Side-chain swaps in a nanobody against a Blastococcus DUF1643 protein

The target is a DUF1643 domain-containing protein from Blastococcus, possibly just one domain of it. Its binding site spans helices and loops, where arginines lie among nonpolar and uncharged polar residues. All structures and binding effects here come from computational prediction, and none from a laboratory test.

Target sequence: MEAFTQLAGRHGLEDRAGTSPDGLPERYLYSPDMAHRYAFGRWWADPDLSTTDIWVLLNPATGDTEKRRRPTLDRCIARSRNAGRSGLLVVNLFAYRHTDPRTLRRAAEPVGPANDDSLRTFTAAAPRTIVAWGNGGSLHGRSREVAPLLDSPLCLGTTGRGEPLHPLYVPGDAVLVPWAPR

Starting nanobody: QVQLQESGGGLVQAGESLRLSCAASGGLDDTDIMGWFRQAPGKEREFVASIELEDGETYAMDFVKGRFTISRDNSKNTLYLQMNSLKPEDTAVYYCAAGDLFFDSDFDEGYQYWGQGTQVTVSS

Co-folded model of the target and the binder:
């Protein structure tokens, strides 16, 4: 949990606490202008990165401020709960957060200045990193940039292009396997 | 703006087949993926199957795997869902959707365009 305080101090980030709709503790790292979200965590036991799964997805959704169903997050939570983890932490290839997701391709700063450090810091602090960003991860060569920042990443399988499959597109019982960029 | 129109729904007996179609108009220039979703009465909308537009890679959920096949025509402007061995639990409104893999976020916001839906009813 010190990783949140360290990253917030190094990059001047907003370290925010929240609560899920069903009362579970959440924690967020935002840029001061809220244009980037560098981390989102939710725990169903005492928050502890040593028992937390890191999920590396494509980009932050607007659903963190909306009251709608989040099937991707639900799928990731179910897998991490079934594996005996205490929580999950979502980090992204692109930290750019916007109400209109069509803007990612045109964004001036799609990654965000704190994102590489966030990816490295959180994946080093947790025992397991799961990559699941889909073919969209090839945008700007980003998946290849991020791969060396991660320690022994796992995936749910790969697309025909070698990118890790998104969680909604695999069976709930799919086995995690090692992932490396092609 | 992409516009999607589903057709091919109807009433069938259990064990029969239907083929749904989705005509896309208005250009697909910022769309990387198309898919089918369904919503049964009293339930939330659920993902059924998808196809990536550039390479034709497909995926289908386990509850329909082996029975439903997603495909596109040669023009890539029409999406199909071939539904075989239909069961009463497949009764739902089926929606065509289109989206961008670069909008496919940690919270399911990748599908921006939706059709109006077509009713499929499977009787015993």

Numbering is sequential along each chain, with no antibody scheme applied. Every swap is in the binder, and each mutant is compared with the parent, the best design so far.

1. Problem: In CDR3, Leu101 rests against target Gly136 and Ser105 against target Asn59. How do p.Leu101Ala and p.Ser105Phe together affect recognition of the target? Solution: Predicted recognition looks essentially the same, and the parent stays. The mutant cannot be placed on the target with confidence, so its contacts are unknown and the tie says little about either position.

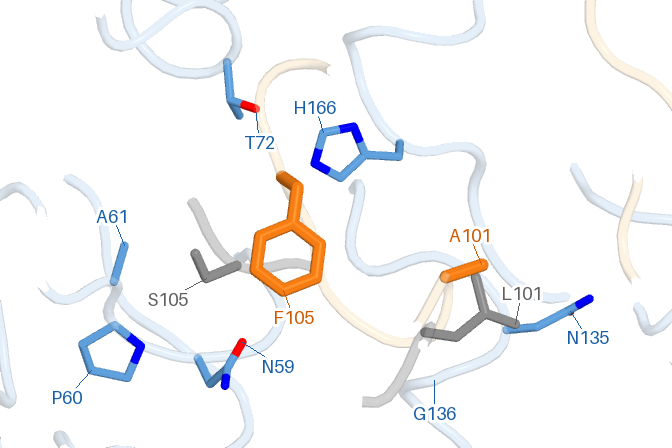
The p.Leu101Ala and p.Ser105Phe mutant is laid onto the parent's pose near target Asn59 and Gly136, with old side chains gray, new ones orange and target residues blue. Only one of the repeated predictions is pictured each time, with dashes for its possible hydrogen bonds; the text goes by what most predictions agree on, which may be fewer bonds.

2. Problem: In CDR3, Phe103 lies against target Pro101, and the Asp108 backbone hydrogen-bonds to target Thr72. A colleague wants your opinion: does the p.Phe103Tyr, p.Asp108Glu mutant bind more strongly or more poorly than the parent? Solution: It is predicted to bind more strongly and becomes the parent. Tyr103 still meets target Pro101, while Glu108 has no lasting partner. Binder Glu57 gains a hydrogen bond to target Asn135, the binder's Ser105 backbone bonds to target Thr72, and binder Asp106 reaches target Arg70. The loop may sit better, but neither swap can be credited alone.

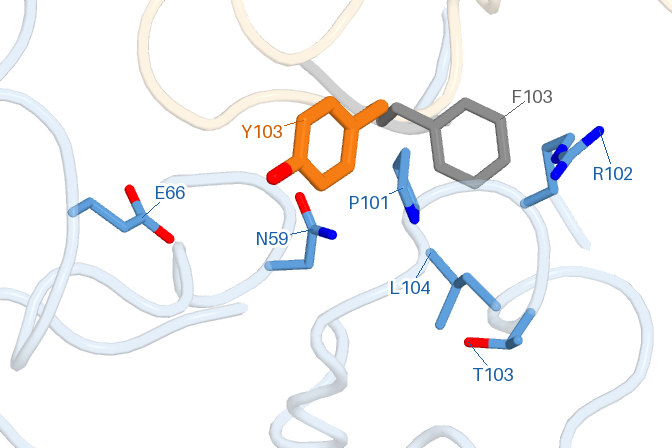
The p.Phe103Tyr swap is shown near target Asn59 and Pro101.

3. Problem: CDR3 Asp100 forms a salt bridge with target Arg105. Which direction does affinity move with p.Asp100Ser? Solution: Upward, in the prediction, and this mutant becomes the parent. Ser100 gives up the bridge and lies against target Pro101, while binder Asp30 gains a bridge to target Arg102. A small neutral residue may fit beside the proline more comfortably than a charged one.

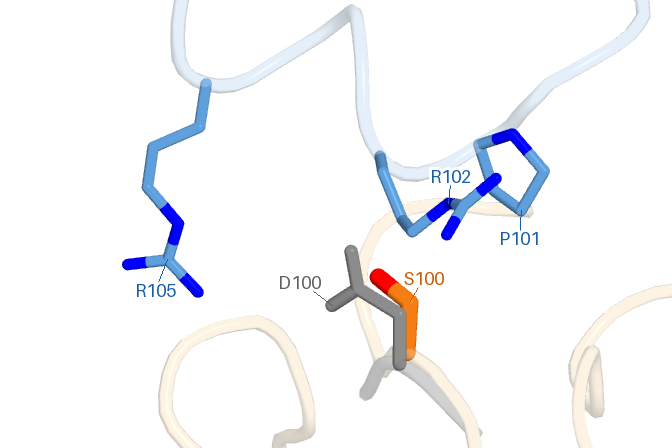
The p.Asp100Ser swap is shown with target Pro101, Arg102 and Arg105.

4. Problem: CDR3 Asp104 touches target Leu57 and Leu58 and hydrogen-bonds to target Leu58, Asn59 and His166. What does p.Asp104Gly do to affinity? Solution: It leaves predicted affinity about where it was, and the parent stays. Gly104 keeps only the backbone bond to target Asn59, while binder Met61 reaches target Leu168 and binder Tyr103 moves from target Pro101 to His166. The aspartate side chain seems dispensable, perhaps because its bonds barely repay the cost of stripping water from its charge.

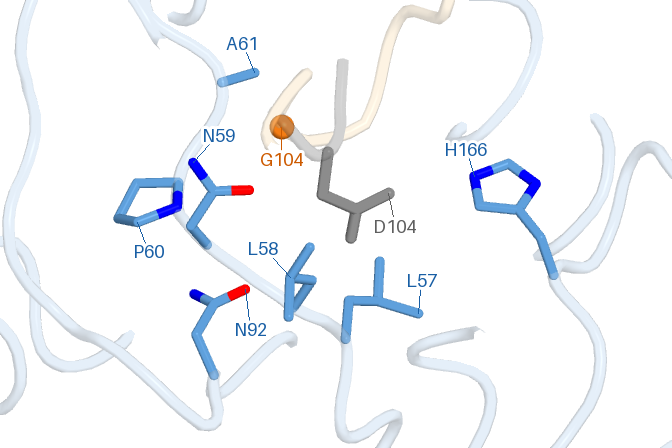
The p.Asp104Gly swap is shown with target Leu57, Leu58, Asn59 and His166.

5. Problem: CDR3 Tyr113 hydrogen-bonds to target Arg102. How does p.Tyr113His affect recognition? Solution: Predicted recognition suffers, so the parent stays. His113 only grazes the arginine, and binder Asp104 loses its bond to target His166. The shorter histidine probably cannot reach as far as the tyrosine hydroxyl does.

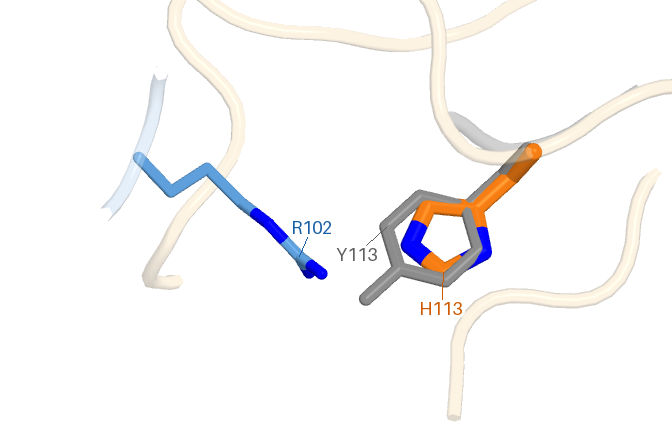
The p.Tyr113His swap is shown beside target Arg102.

6. Problem: CDR3 Phe102 nestles against target Leu104, Arg105, Gly136 and Leu139, with a backbone bond to target Asn59. What would you tell a colleague about how p.Phe102Glu compares with the parent? Solution: It is predicted to bind far more poorly and is dropped. Glu102 keeps the backbone bond and gains a salt bridge with target Arg105, but loses touch with target Leu104 and Gly136. This largely nonpolar patch probably needs a broad hydrophobic side chain, for which a charge pair is a poor substitute.

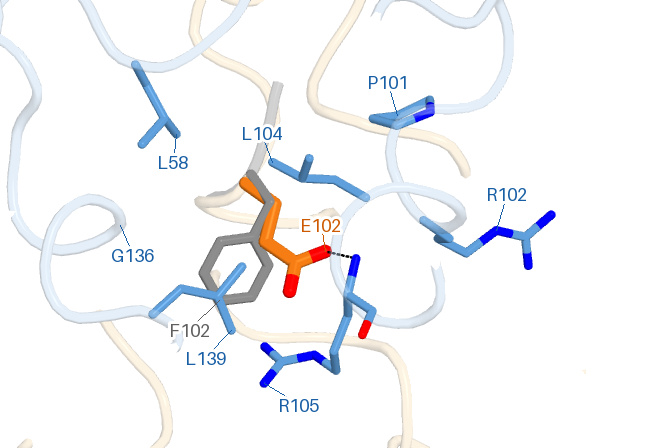
The p.Phe102Glu swap is shown among target Leu104, Arg105, Gly136 and Leu139.

7. Problem: CDR1 Asp30 lies against target Arg102 and forms a salt bridge with it. Which way does affinity move with p.Asp30Glu? Solution: Predicted affinity stays roughly put, as does the parent. Glu30 pairs with target Arg106 instead, and exchanging one arginine for another is plausibly an even trade.

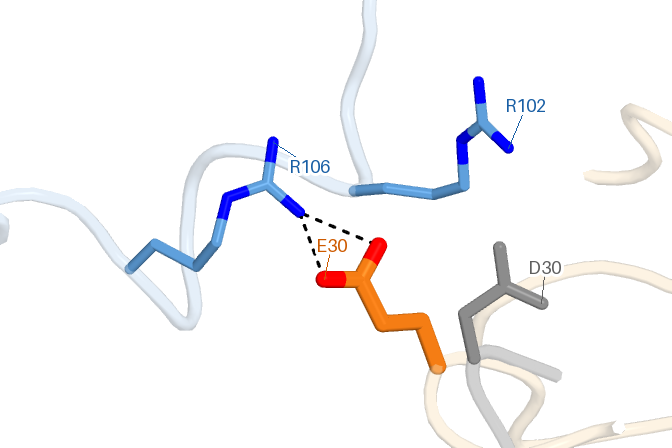
The p.Asp30Glu swap is shown with target Arg102 and Arg106.

8. Problem: CDR3 Tyr103 rests on target Pro101. What does p.Tyr103Ser do to affinity? Solution: It reduces predicted affinity, and the parent stays. Ser103 merely brushes target Asn59, and neighbouring binder Asp104 loses its bonds to target Asn59 and His166. A hydroxyl alone appears insufficient here, and the ring's bulk probably helps seat the loop.

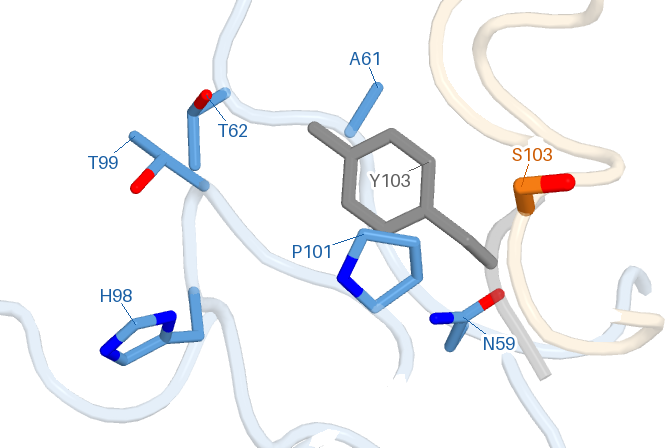
The p.Tyr103Ser swap is shown near target Asn59 and Pro101.

9. Problem: CDR1 Thr31 has no consistent target contact, while CDR2 Tyr59 leans on target Tyr169. How do p.Thr31Val and p.Tyr59Asn affect recognition? Solution: Modelled recognition suffers, and neither swap is kept. Val31 likewise finds no partner, and the binder's new Asn59 still touches target Tyr169. The loss of ring-against-ring contact is a plausible cause, though this pair of swaps cannot establish it.

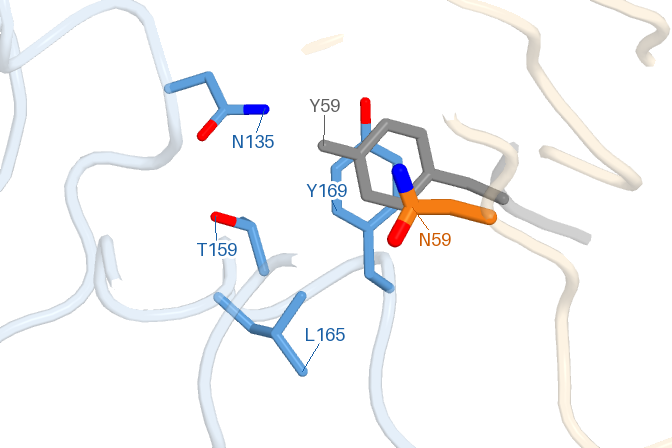
The p.Tyr59Asn swap is shown near target Leu165 and Tyr169.

10. Problem: CDR3 Tyr103 still rests on target Pro101. A colleague asks whether p.Tyr103Trp binds more poorly or more strongly than the parent. What is your view? Solution: It is predicted to bind more strongly and becomes the parent. Trp103 leaves the proline for target His166, Leu168 and Tyr169. Binder Asp104 shifts to target Ala61, and binder Tyr59 gains a hydrogen bond to target Asn135. The larger ring probably covers more nonpolar surface, consistent with serine's poor showing here.

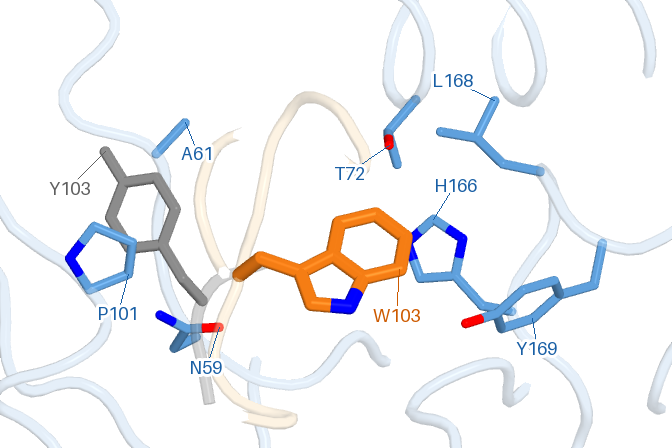
The p.Tyr103Trp swap is shown with target Pro101, His166, Leu168 and Tyr169.

11. Problem: CDR2 Tyr59 now bonds to target Asn135 and touches target Leu165 and Tyr169, while CDR3 Phe107 lies on target Leu168 and Tyr169. Which direction does affinity move with p.Tyr59Asn and p.Phe107Val? Solution: Steeply downward, in the prediction, so the parent stays. The binder shifts on the target, and its Asn59 scarcely reaches the tyrosine's former nonpolar partners. Val107 touches target His166, Leu168 and Tyr169, but binder Trp103 loses target Leu168. Shrinking both aromatics around target Tyr169 may remove too much support at once.

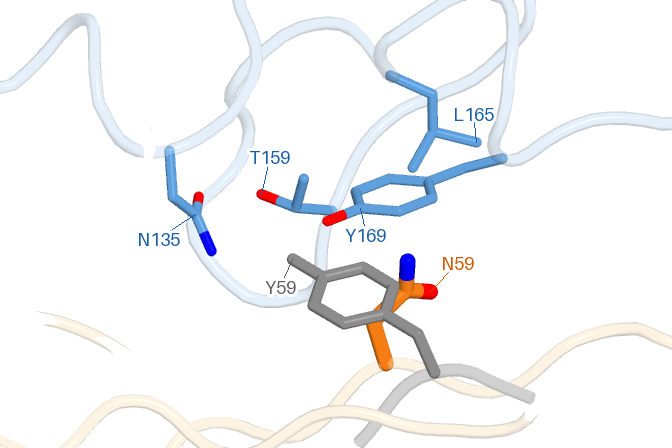
The p.Tyr59Asn swap of this double mutant is shown with target Asn135, Leu165 and Tyr169.

12. Problem: The parent's Tyr59 has the same partners, target Asn135, Leu165 and Tyr169. What does p.Tyr59Asn alone do to affinity? Solution: It reduces predicted affinity, though less than the preceding pair, and is not kept. Binder Asn59 retains only target Tyr169. Asparagine seems too short to supply both the ring's packing and the hydroxyl's bond, which may also account for part of the losses in mutants 9 and 11.

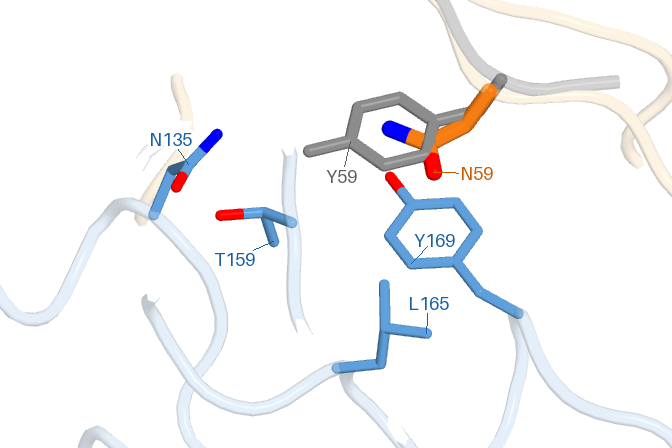
The lone p.Tyr59Asn swap is shown with target Asn135, Leu165 and Tyr169.

13. Problem: In CDR3, Asp104 touches target Ala61 and hydrogen-bonds to it and to target Thr72, while Phe107 lies on target Leu168 and Tyr169. How do p.Asp104Gly and p.Phe107Val affect recognition? Solution: Predicted recognition improves, and this mutant becomes the parent. The Gly104 backbone bonds to target Asn59, and Val107 adds target His166 to the phenylalanine's partners. Binder Glu44, Met61 and Asp106 reach target Arg69, Leu168 and Arg70, respectively. Smaller residues may let the loop settle while binder Tyr59 holds its place. Glycine alone was neutral in an earlier parent and valine is never tested alone, so the credit belongs to the pair.

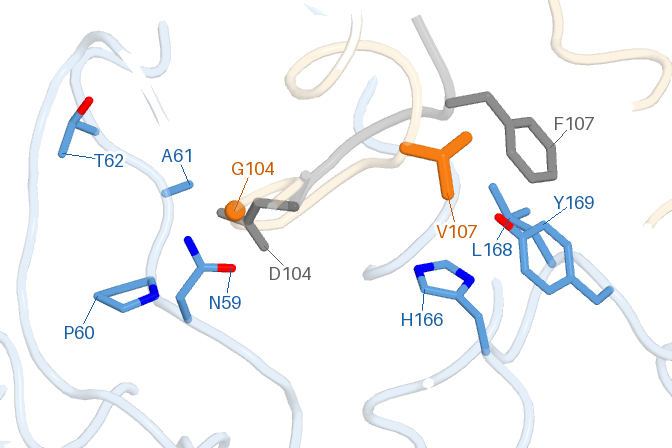
The p.Asp104Gly and p.Phe107Val swaps are shown with target Asn59, His166, Leu168 and Tyr169.

14. Problem: CDR2 Tyr59 still engages target Asn135, Leu165 and Tyr169, and the backbone of CDR3 Gly104 bonds to target Asn59. How would you rate p.Tyr59Phe with p.Gly104Val against the parent, if a colleague asked? Solution: It is predicted to bind far more poorly, and the parent stays. Phe59, lacking the hydroxyl, keeps only target Tyr169. Val104 touches target Pro60 and Ala61, and its backbone bonds to target Thr72 instead. Binder Asp106 loses target Arg70. The missing hydroxyl, a branched residue straining the loop, or both could be responsible.

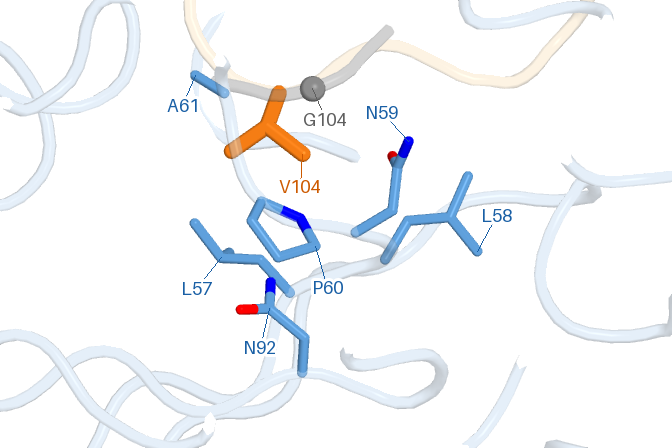
The p.Gly104Val swap is shown with target Asn59, Pro60 and Ala61.

15. Problem: CDR1 Asp30 now only grazes target Arg102, and CDR3 Ser100 lightly touches target Pro101 and Arg102. Which way does affinity move with p.Asp30Tyr and p.Ser100Arg? Solution: Sharply downward, in the prediction, and neither swap is kept. No reliable pose emerges, so contacts cannot explain the result. Removing an acid and adding an arginine near target Arg102 and Arg105 could plausibly cause repulsion.

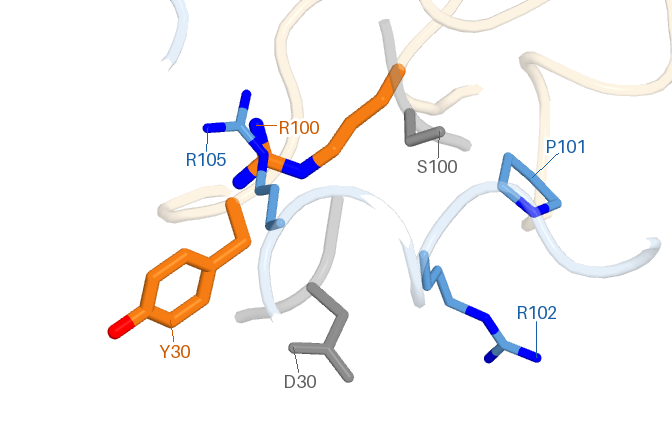
The p.Asp30Tyr and p.Ser100Arg swaps are shown with target Pro101, Arg102 and Arg105.

The best design overall is mutant 13, which differs from the start by p.Asp100Ser, p.Phe103Trp, p.Asp104Gly, p.Phe107Val and p.Asp108Glu. It is predicted to bind far better than the start, with a confidently modelled interface.

Final nanobody: QVQLQESGGGLVQAGESLRLSCAASGGLDDTDIMGWFRQAPGKEREFVASIELEDGETYAMDFVKGRFTISRDNSKNTLYLQMNSLKPEDTAVYYCAAGSLFWGSDVEEGYQYWGQGTQVTVSS

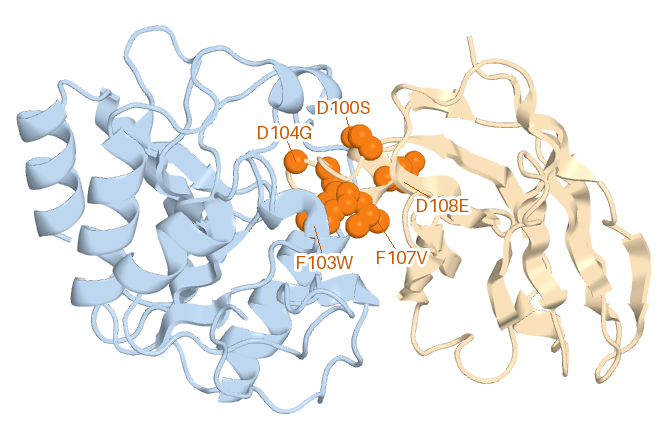
The whole final complex is shown with the target pale blue, the binder pale orange and the side chains that differ from the start as orange spheres.

The predictions favor a binder anchored by aromatics: Phe102 against target Leu104, Gly136 and Leu139; Trp103 against target Leu58, Trp133 and His166; and Tyr59 on target Leu165 and Tyr169, with a bond to target Asn135. Binder Tyr113 supplies the reach to target Arg102. Nearby, they favor a small neutral Ser100 and, as a pair, Gly104 and Val107.

Binder acids meet the target's arginines, with Asp32 at target Arg105, Glu52, Glu54 and Asp55 at target Arg161, and Glu109 at target Arg68, although no swap tests these. An available salt bridge is not reason enough for an acid, as binder positions 100 and 102 suggest.

The predictions argue against putting a charge at binder position 102 or shrinking the aromatics at 59, 103 and 113. They also disfavor Phe59 with Val104 and Tyr30 with Arg100, where the blame within each pair remains unassigned.